User: The target is a DUF3168 domain-containing protein from Paenibacillaceae, possibly just one domain of it: MIDYAAIRSAIVRPLSVALGIPVIMGDQTGKMPPYPFVTYKMTSPYLAPAHGVEDVENVDGGIRRTQEKQVEVVFSFTVHSRDADDAYQRCYALIEYFDFTGRDTLRGAGITVVEITNAQNRDVFLTVEYERRVGCDVRFRVVARSEMDEQFIEKTEIERS

The starting design is a 69-residue minibinder: DEDEDFEFDWENYDGNSPMAKIFLKRFKKNRKELSNEEAKEMLYFIREEWEDDDEMQALLDLLLEAADQ

Predicted complex (target, then binder):
């Protein structure tokens, strides 16, 4: 099972530091930070391998089954700014982070950058002005690990909760 | 002191966290284009992301205090 919260945190927190601006989830309701800031959306997982590696080990009173597989996820990042040139410049800084300066940090968290799209204009007209938006999509490869414990009970007693 | 974070010593931050040093350098550039209120709001958003890192929290608290001056 993919721990999406852990993957999200491992990507977003270091990016926010590297850019020096907030990086927040784009589909939340609530107050937005002042410009400039980055929003992101995480799309559905993209399973790269058809099957994973399963291991079984003995644990106290039963077995532990572990599955490990590589999956790919895509994040859509959008830089929001009052100024179009600033939005492009910060989007290119984001791309440079994932393409080069941030790779060791991500690798330490088990995350590999597979592909980065070119910067794209995503401007939106709001009530009285344009919000300048430039974004890109980044595909990551992540190792997903899941565990399941099965207890051996001699008389097949099951605790009811 | 007009656009500075009110006596914050950008050049002599003595923390040892590499992340805090990177953030400080980047935020210094961003700060020049923000009002104090905008800087505070931005710092609060970033502070929430780093709630489990004592050195980052300490830096962010110092920056927030300077912005309140």
């Amino acid at each position: 099972m993919i721990d999406y919260a852990a993957i999200r945190s491992a990507i977003v927190r270091p990016l926010s530091v590297a850019l020096g601006i907030p990086v927040i989830m784009g589909d939340q309701t609530g107050k937005m930070p002042p410009y400039p800031f980055v929003t992101y959306k995480m799309t559905s997982p993209y399973l790269a391998p058809a099957h994973g590696v399963e291991d079984v080990e003995n644990v106290d009173g039963g077995i532990r089954r572990t599955q490990e597989k590589q999956v790919e996820v895509v994040f859509s990042f959008t830089v929001h700014s009052r100024d179009a040139d600033d939005a492009y410049q910060r989007c290119y800084a984001l791309i440079e982070y994932f393409d080069f300066t941030g790779r060791d940090t991500l690798r330490g968290a088990g995350i590999t950058v597979v592909e980065i799209t070119n910067a794209q204009n995503r401007d939106v007209f709001l009530t009285v002005e344009y919000e300048r938006r430039v974004g890109c999509d980044v595909r990551f490869r992540v190792v997903a690990r899941s565990e399941m414990d099965e207890q051996f009970i001699e008389k097949t007693e099951i605790e009811r909760s | 002191d007009e656009d500075e974070d009110f006596e914050f010593d950008w050049e002599n931050y003595d923390g040892n966290s590499p992340m805090a040093k990177i953030f400080l350098k980047r935020f210094k550039k961003n700060r020049k284009e923000l009002s104090n209120e905008e800087a505070k709001e931005m710092l609060y958003f970033i502070r929430e992301e780093w709630e489990d890192d004592d050195e980052m929290q300490a830096l962010l608290d110092l920056l927030l205090e300077a912005a309140d001056q």

Where do they meet?

Expert: The site covers a target helix carrying Arg13 and Val17, the following stretch from Gly20 to Ile24, a loop from Lys31 to Pro36, and nearby Arg90. The binder's first helix lies along Val17 to Gly20, while its second spans Arg13, Pro22 and Pro34. All structures and binding effects here are computed estimates, with no experimental test behind them.

User: What does Ile46Val do in the binder's second helix?

Expert: The modelled interaction gets weaker. Ile46 packs against target Ile21 and Pro22, but valine, a carbon shorter, reaches only Pro22. Binder Met42 also loses target Pro34. The lost packing probably outweighs a new hydrogen bond from binder Glu49 to target Ser16, and the starting sequence remains the working design.

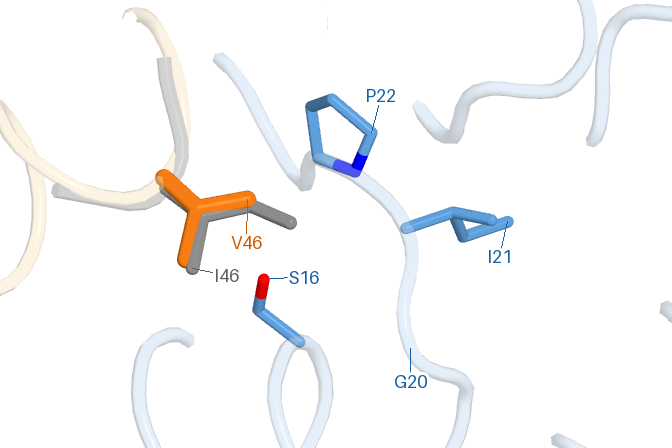
Ile46Val near target Ser16, Ile21 and Pro22, with the old side chain gray, the new one orange and target residues blue. The close-ups each come from a single predicted structure, whose polar contacts are dashed; the description keeps to bonds found in a majority of the models.

User: And Arg26Asn, in the first helix?

Expert: This strengthens the modelled interaction and joins the working design. Arginine hydrogen-bonds to the backbone of target Ala18 and rests on Leu19. Asparagine bonds to the backbones of both Val17 and Ala18, and packs on Ala18. Its short amide seems well suited to the carbonyls exposed where the target helix ends.

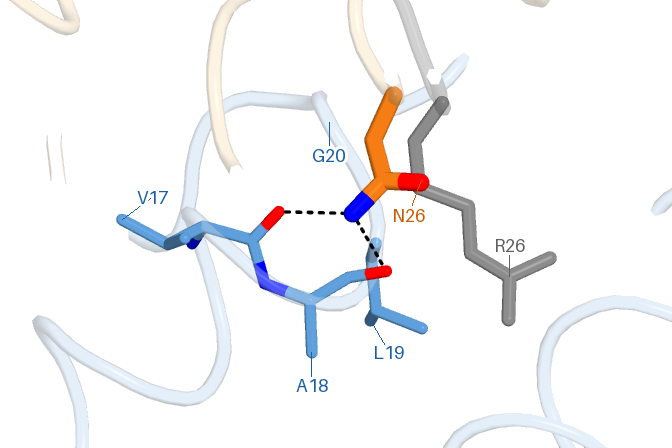
Arg26Asn beside target Val17, Ala18, Leu19 and Gly20.

User: How about Ile22Glu, one turn earlier?

Expert: The modelled interaction gets stronger, so Glu22 is kept. Both side chains touch target Val17, and the only addition is binder Glu33 lying near the like-charged target Asp86. These contacts don't explain the gain.

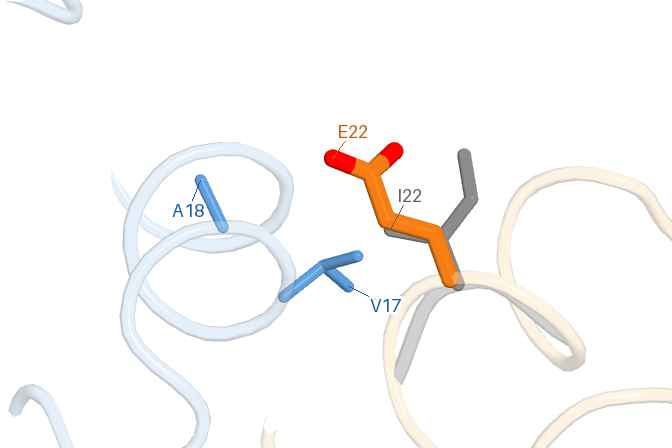
Ile22Glu with target Val17 and Ala18.

User: What happens with Asn26Leu, Asn30Lys and Ile46Gln together?

Expert: The modelled interaction becomes much weaker, and the variant has no reliable placement. It removes the amides that bond to the target backbone from Val17 to Gly20, and puts a polar group where Ile46 meets target Ile21 and Pro22. Any of these could contribute, and none is kept.

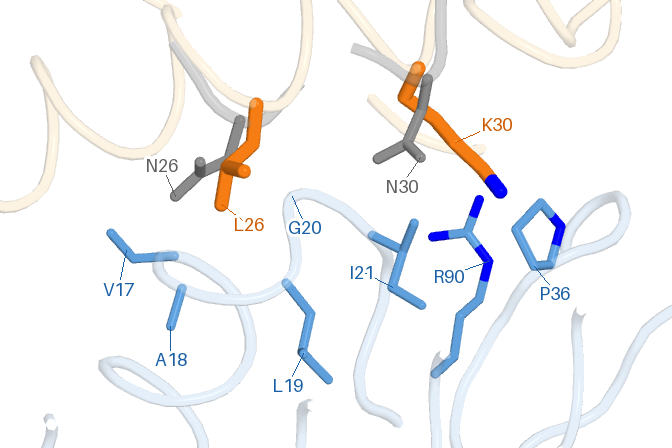
Asn30Lys and Asn26Leu laid onto the earlier design's pose, near target Val17 to Ile21 and Arg90.

User: What about Trp10Glu, Met42Ser and Glu49Leu?

Expert: Together they make the modelled interaction stronger, and all enter the working design. Loop position 10 has no lasting target contact either way, and Ser42 touches target Pro22 as methionine does. Leu49 retains the backbone hydrogen bond to target Arg13 and adds packing on Val12 and Arg13, while binder Asn30 gains target Ile21. Extra nonpolar contact is a plausible cause, though no mutation is isolated.

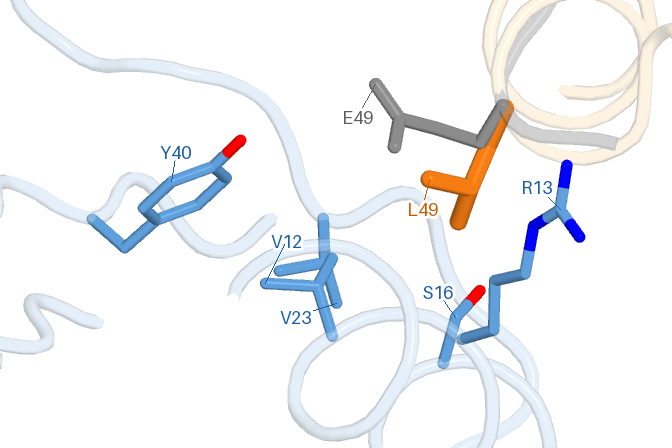
Glu49Leu among target Val12, Arg13, Ser16, Val23 and Tyr40.

User: And Asn30Lys alone?

Expert: The result is a weaker modelled interaction, so Asn30 stays. It hydrogen-bonds to target Arg90 and the backbones of Leu19 and Gly20, and touches Ile21. Lysine gives these up and lies against Arg90, where the two positive charges probably repel.

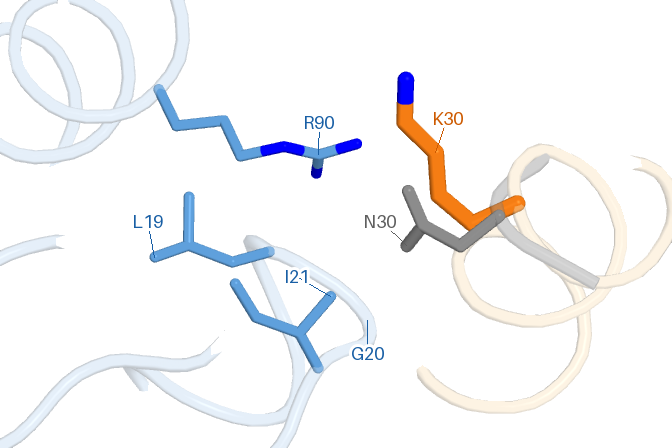
Asn30Lys near target Leu19, Gly20, Ile21 and Arg90.

User: How do Phe23Gln, Phe27Tyr and Phe45Trp fare?

Expert: They weaken the modelled interaction sharply and are dropped. Gln23 keeps target Val17 but loses Gly20, and Tyr27 loses a faint touch on Gly20. Trp45 trades target Lys31 and Met32 for Ser16 and Ile21. Binder Asn26 and Asn30 also lose their bonds to the backbones of target Ala18 and Leu19, suggesting that the combination unsettles the first helix.

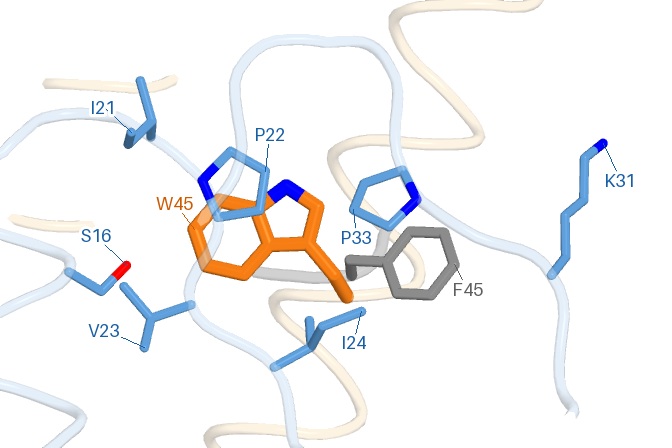
Phe45Trp with target Ser16, Ile21 to Ile24, Lys31 and Pro33.

User: What does Glu41Pro do?

Expert: With proline the modelled interaction is weaker, so Glu41 remains. Both residues touch target Pro34, but only glutamate forms a salt bridge with target Lys31. Proline also lacks a backbone NH and may strain the binder's second helix.

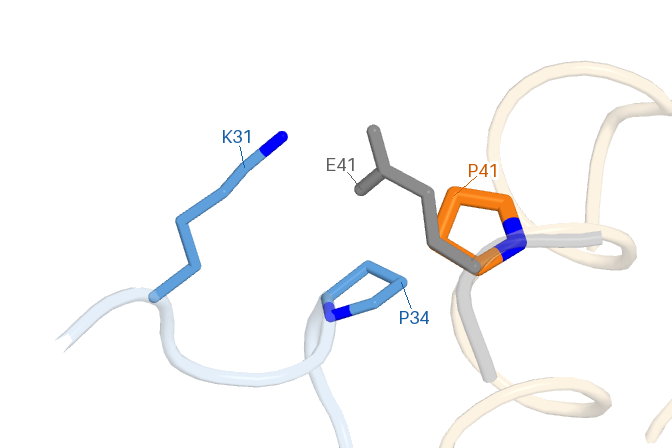
Glu41Pro beside target Lys31 and Pro34.

User: And Phe23Ala?

Expert: The modelled interaction weakens, and Phe23 stays. Its ring covers target Val17 and Gly20, while alanine reaches only Val17. Binder Phe27 and Asn30 pick up packing on Gly20, but Asn26 loses packing on target Ala18 and Phe45 loses target Ile24. A broad ring likely suits the exposed surface at a glycine.

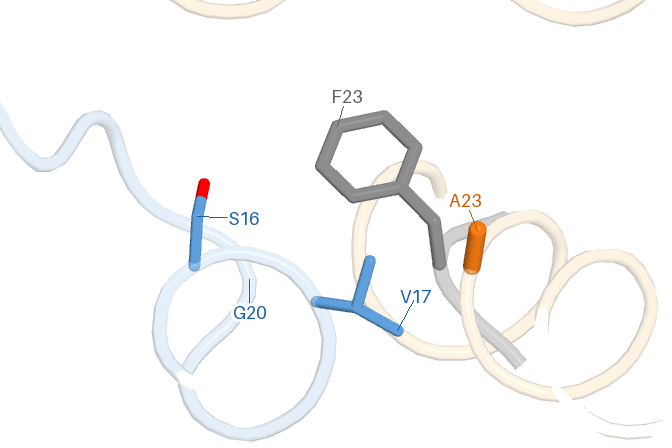
Phe23Ala near target Ser16, Val17 and Gly20.

User: What comes of Asn26Ala, Ile46Phe and Leu49Gln?

Expert: A far weaker modelled interaction, so none carries forward. Ala26 only grazes the target and lacks asparagine's hydrogen bonds. Phe46 extends to target Ser16 and Gly20, while Gln49 exchanges the Val12 and Arg13 contacts for a bond to the Val23 backbone. The new contacts apparently fail to replace the old ones.

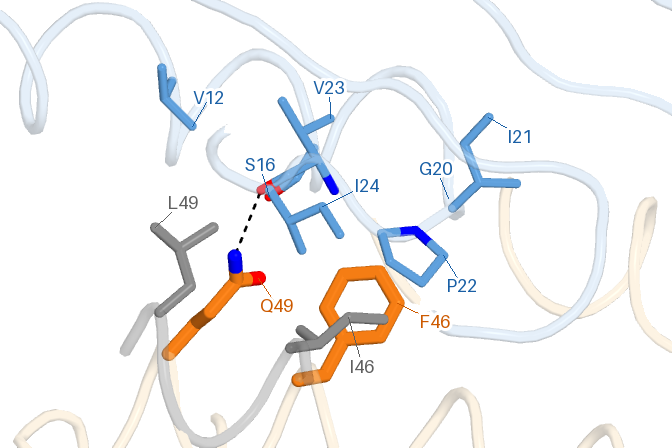
Ile46Phe and Leu49Gln with target Val12, Ser16 and Gly20 to Ile24.

User: How about Asn26Trp, Trp50Glu and Asp52Tyr?

Expert: The modelled interaction gets much weaker, with no dependable pose, and the working design stands. The variant removes the amide at 26, the ring lying on target Arg13 and Val17, and the charge that lets Asp52 pair with Arg13. Their separate effects are unknown.

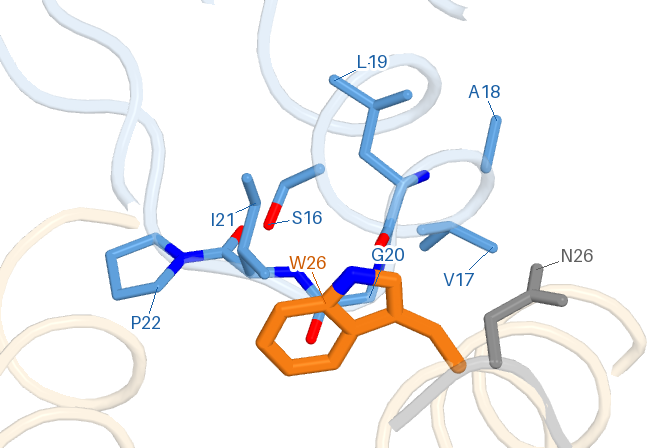
Asn26Trp laid onto the earlier design's pose, beside target Ser16 to Pro22.

User: And Asn26Tyr, Asn30Met and Glu38Phe?

Expert: This set greatly weakens the modelled interaction and is discarded. Its position on the target is uncertain, so new contacts can't be read. Phe38 replaces a glutamate touching target Pro34, and neither tyrosine nor methionine is likely to reproduce the asparagines' close bonds to the target backbone.

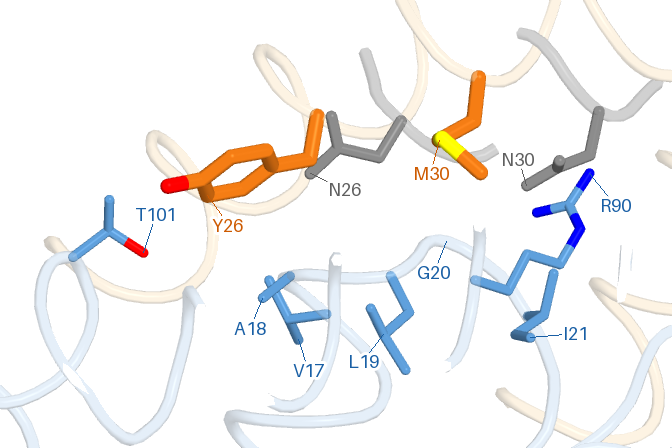
Asn26Tyr and Asn30Met near target Val17 to Ile21, Arg90 and Thr101.

User: What about Lys29Glu, Phe45Ala and Trp50Phe?

Expert: The modelled interaction is essentially unchanged, as is the working design. Position 29 makes no stable target contact either way, and Phe50 meets target Arg13 and Val17 as tryptophan does. Ala45 keeps target Pro22 and Pro33 but loses Ile24, Lys31 and Met32. Either those contacts add little, or the other mutations offset their loss.

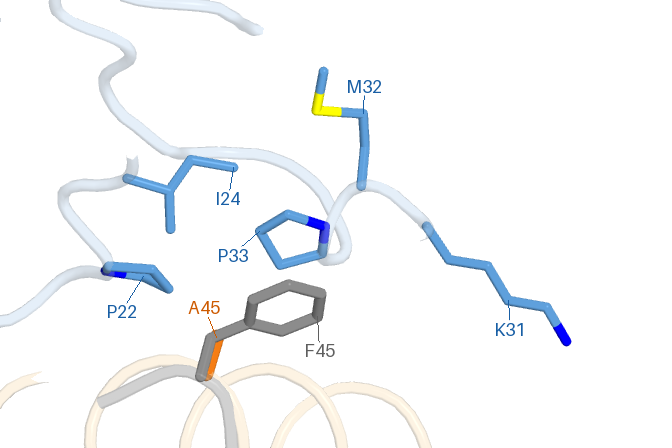
Phe45Ala with target Pro22, Ile24 and Lys31 to Pro33.

User: What does Asn26Asp do?

Expert: It makes the modelled interaction far weaker, so Asn26 is retained. Aspartate still packs on target Ala18, but the bonds to the Val17 and Ala18 backbones vanish. Although similar in shape, it has no side-chain hydrogen to donate and probably points negative charge at carbonyl oxygens. This single mutation suggests that donating hydrogen bonds is central here.

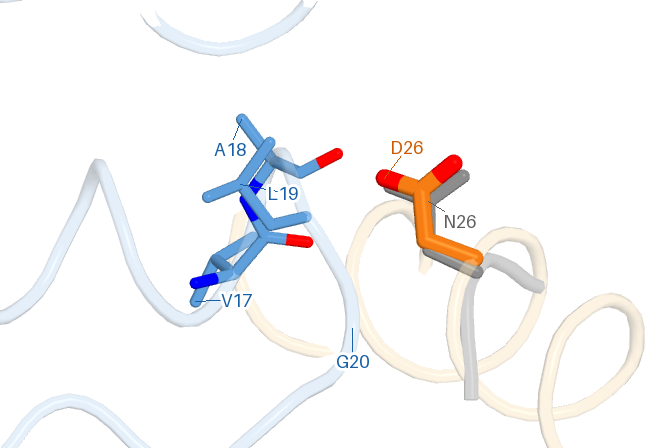
Asn26Asp beside target Val17, Ala18, Leu19 and Gly20.

User: And Glu38Asp, in the second helix?

Expert: The modelled interaction holds about level, and Glu38 stays. The shorter acid still rests on target Pro34, so this contact seems tolerant of a small change in length.

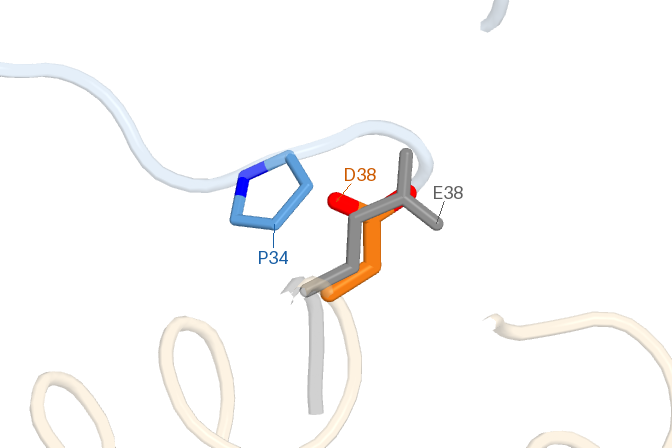
Glu38Asp next to target Pro34.

User: How do Asn26Leu, Glu38Gln and Phe45Val fare?

Expert: The modelled interaction is much weaker, without a trustworthy pose, and the variant is set aside. Gln38 removes a charge beside target Pro34, and Val45 removes the ring over Pro22 and Pro33. Leu26 cannot donate side-chain hydrogen bonds, making it a likely contributor given the aspartate result.

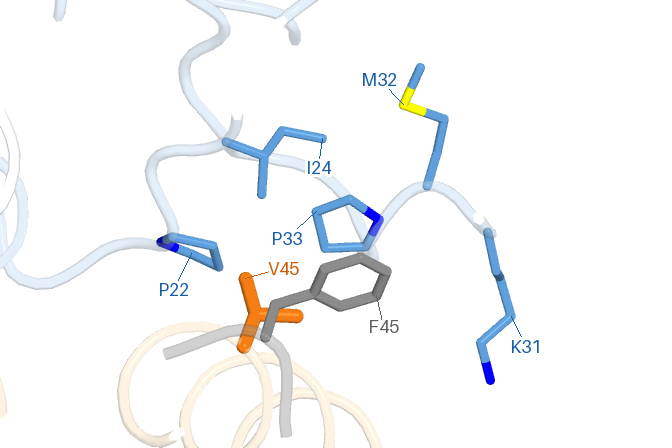
Phe45Val near target Pro22, Ile24 and Lys31 to Pro33.

User: What about Glu22Leu, Asn26Met and Leu34Glu?

Expert: They leave the modelled interaction far weaker and are not kept. No clear binding arrangement emerges. In the working design, Glu22 touches target Val17 and loop residue Leu34 just brushes target Tyr35. Losing Asn26's backbone bonds is again a plausible cause, though the effects are mixed together.

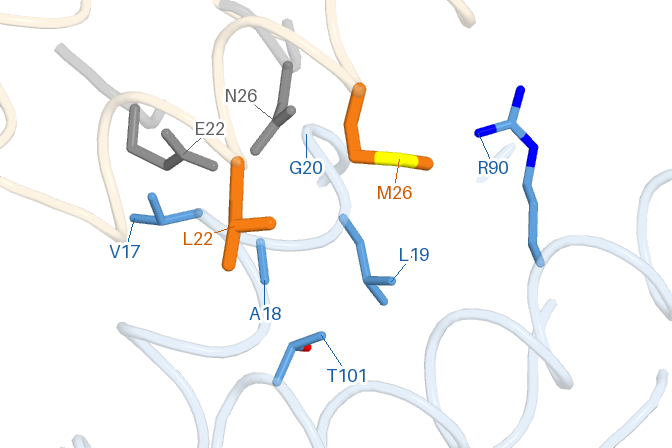
Asn26Met and Glu22Leu with target Val17 to Gly20, Arg90 and Thr101.

User: And Asp5Val, Arg31Asn and Trp50Phe?

Expert: The modelled interaction gets stronger, and all are adopted. Position 5 has no persistent target contact, and Phe50 preserves the packing on target Arg13 and Val17. Unlike arginine, Asn31 in the binder's loop hydrogen-bonds to the backbone of target Gly20. Binder Asn30 gives up its own Gly20 bond and its Ile21 contact, and now bonds to target Arg90 through backbone. This rearrangement may help, but the gain belongs to the whole set.

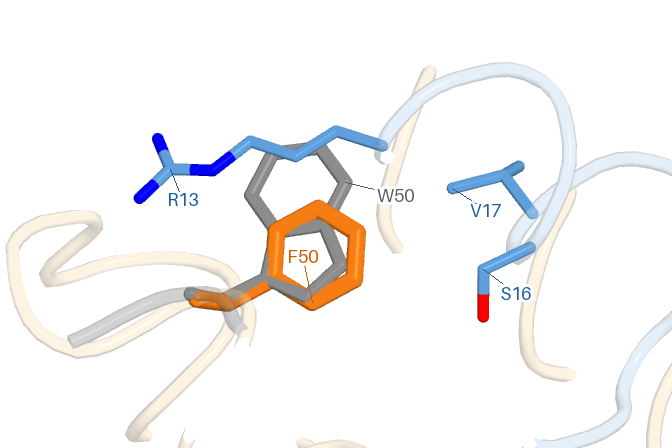
Trp50Phe against target Arg13, Ser16 and Val17.

User: Which design is best overall?

Expert: That last variant, which carries Asp5Val, Trp10Glu, Ile22Glu, Arg26Asn, Arg31Asn, Met42Ser, Glu49Leu and Trp50Phe. Its modelled interaction is far stronger than the starting design's, and its interface is confidently predicted.

Its sequence is: DEDEVFEFDEENYDGNSPMAKEFLKNFKKNNKELSNEEAKESLYFIRELFEDDDEMQALLDLLLEAADQ

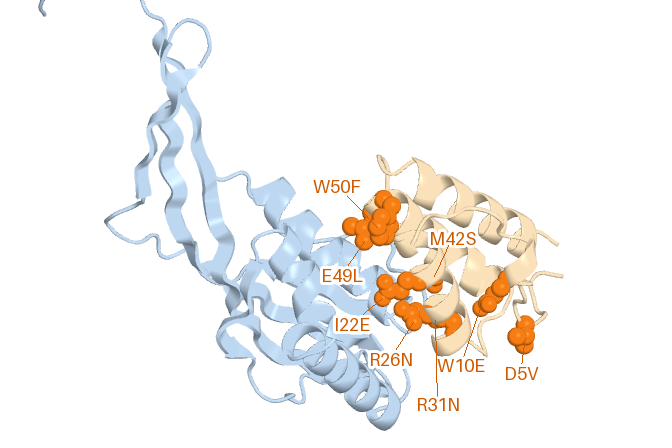
The whole final complex, with the target pale blue, the binder pale orange and side chains that differ from the start as orange spheres.

User: What does this target want from a binder?

Expert: The predictions favor short, neutral hydrogen-bond donors along the target backbone from Val17 to Gly20. The clearest case is binder Asn26, supported by Asn30 and possibly Asn31.

They also favor nonpolar packing nearby: Phe23 over target Val17 and Gly20, and Ile46 on Ile21 and Pro22. Leu49 and an aromatic ring at 50 cover the area around target Arg13, with which Asp52 forms a salt bridge, although these positions change only in combinations. Phe45 makes broad contact but may be dispensable, and position 38 accepts either acid.

The choices to avoid, on these predictions, are aspartate at 26, lysine at 30 beside target Arg90, proline at 41, and trimming Phe23 or Ile46. Nonpolar or aromatic residues at 26 also look unfavorable, since every combination containing one gives a much weaker modelled interaction.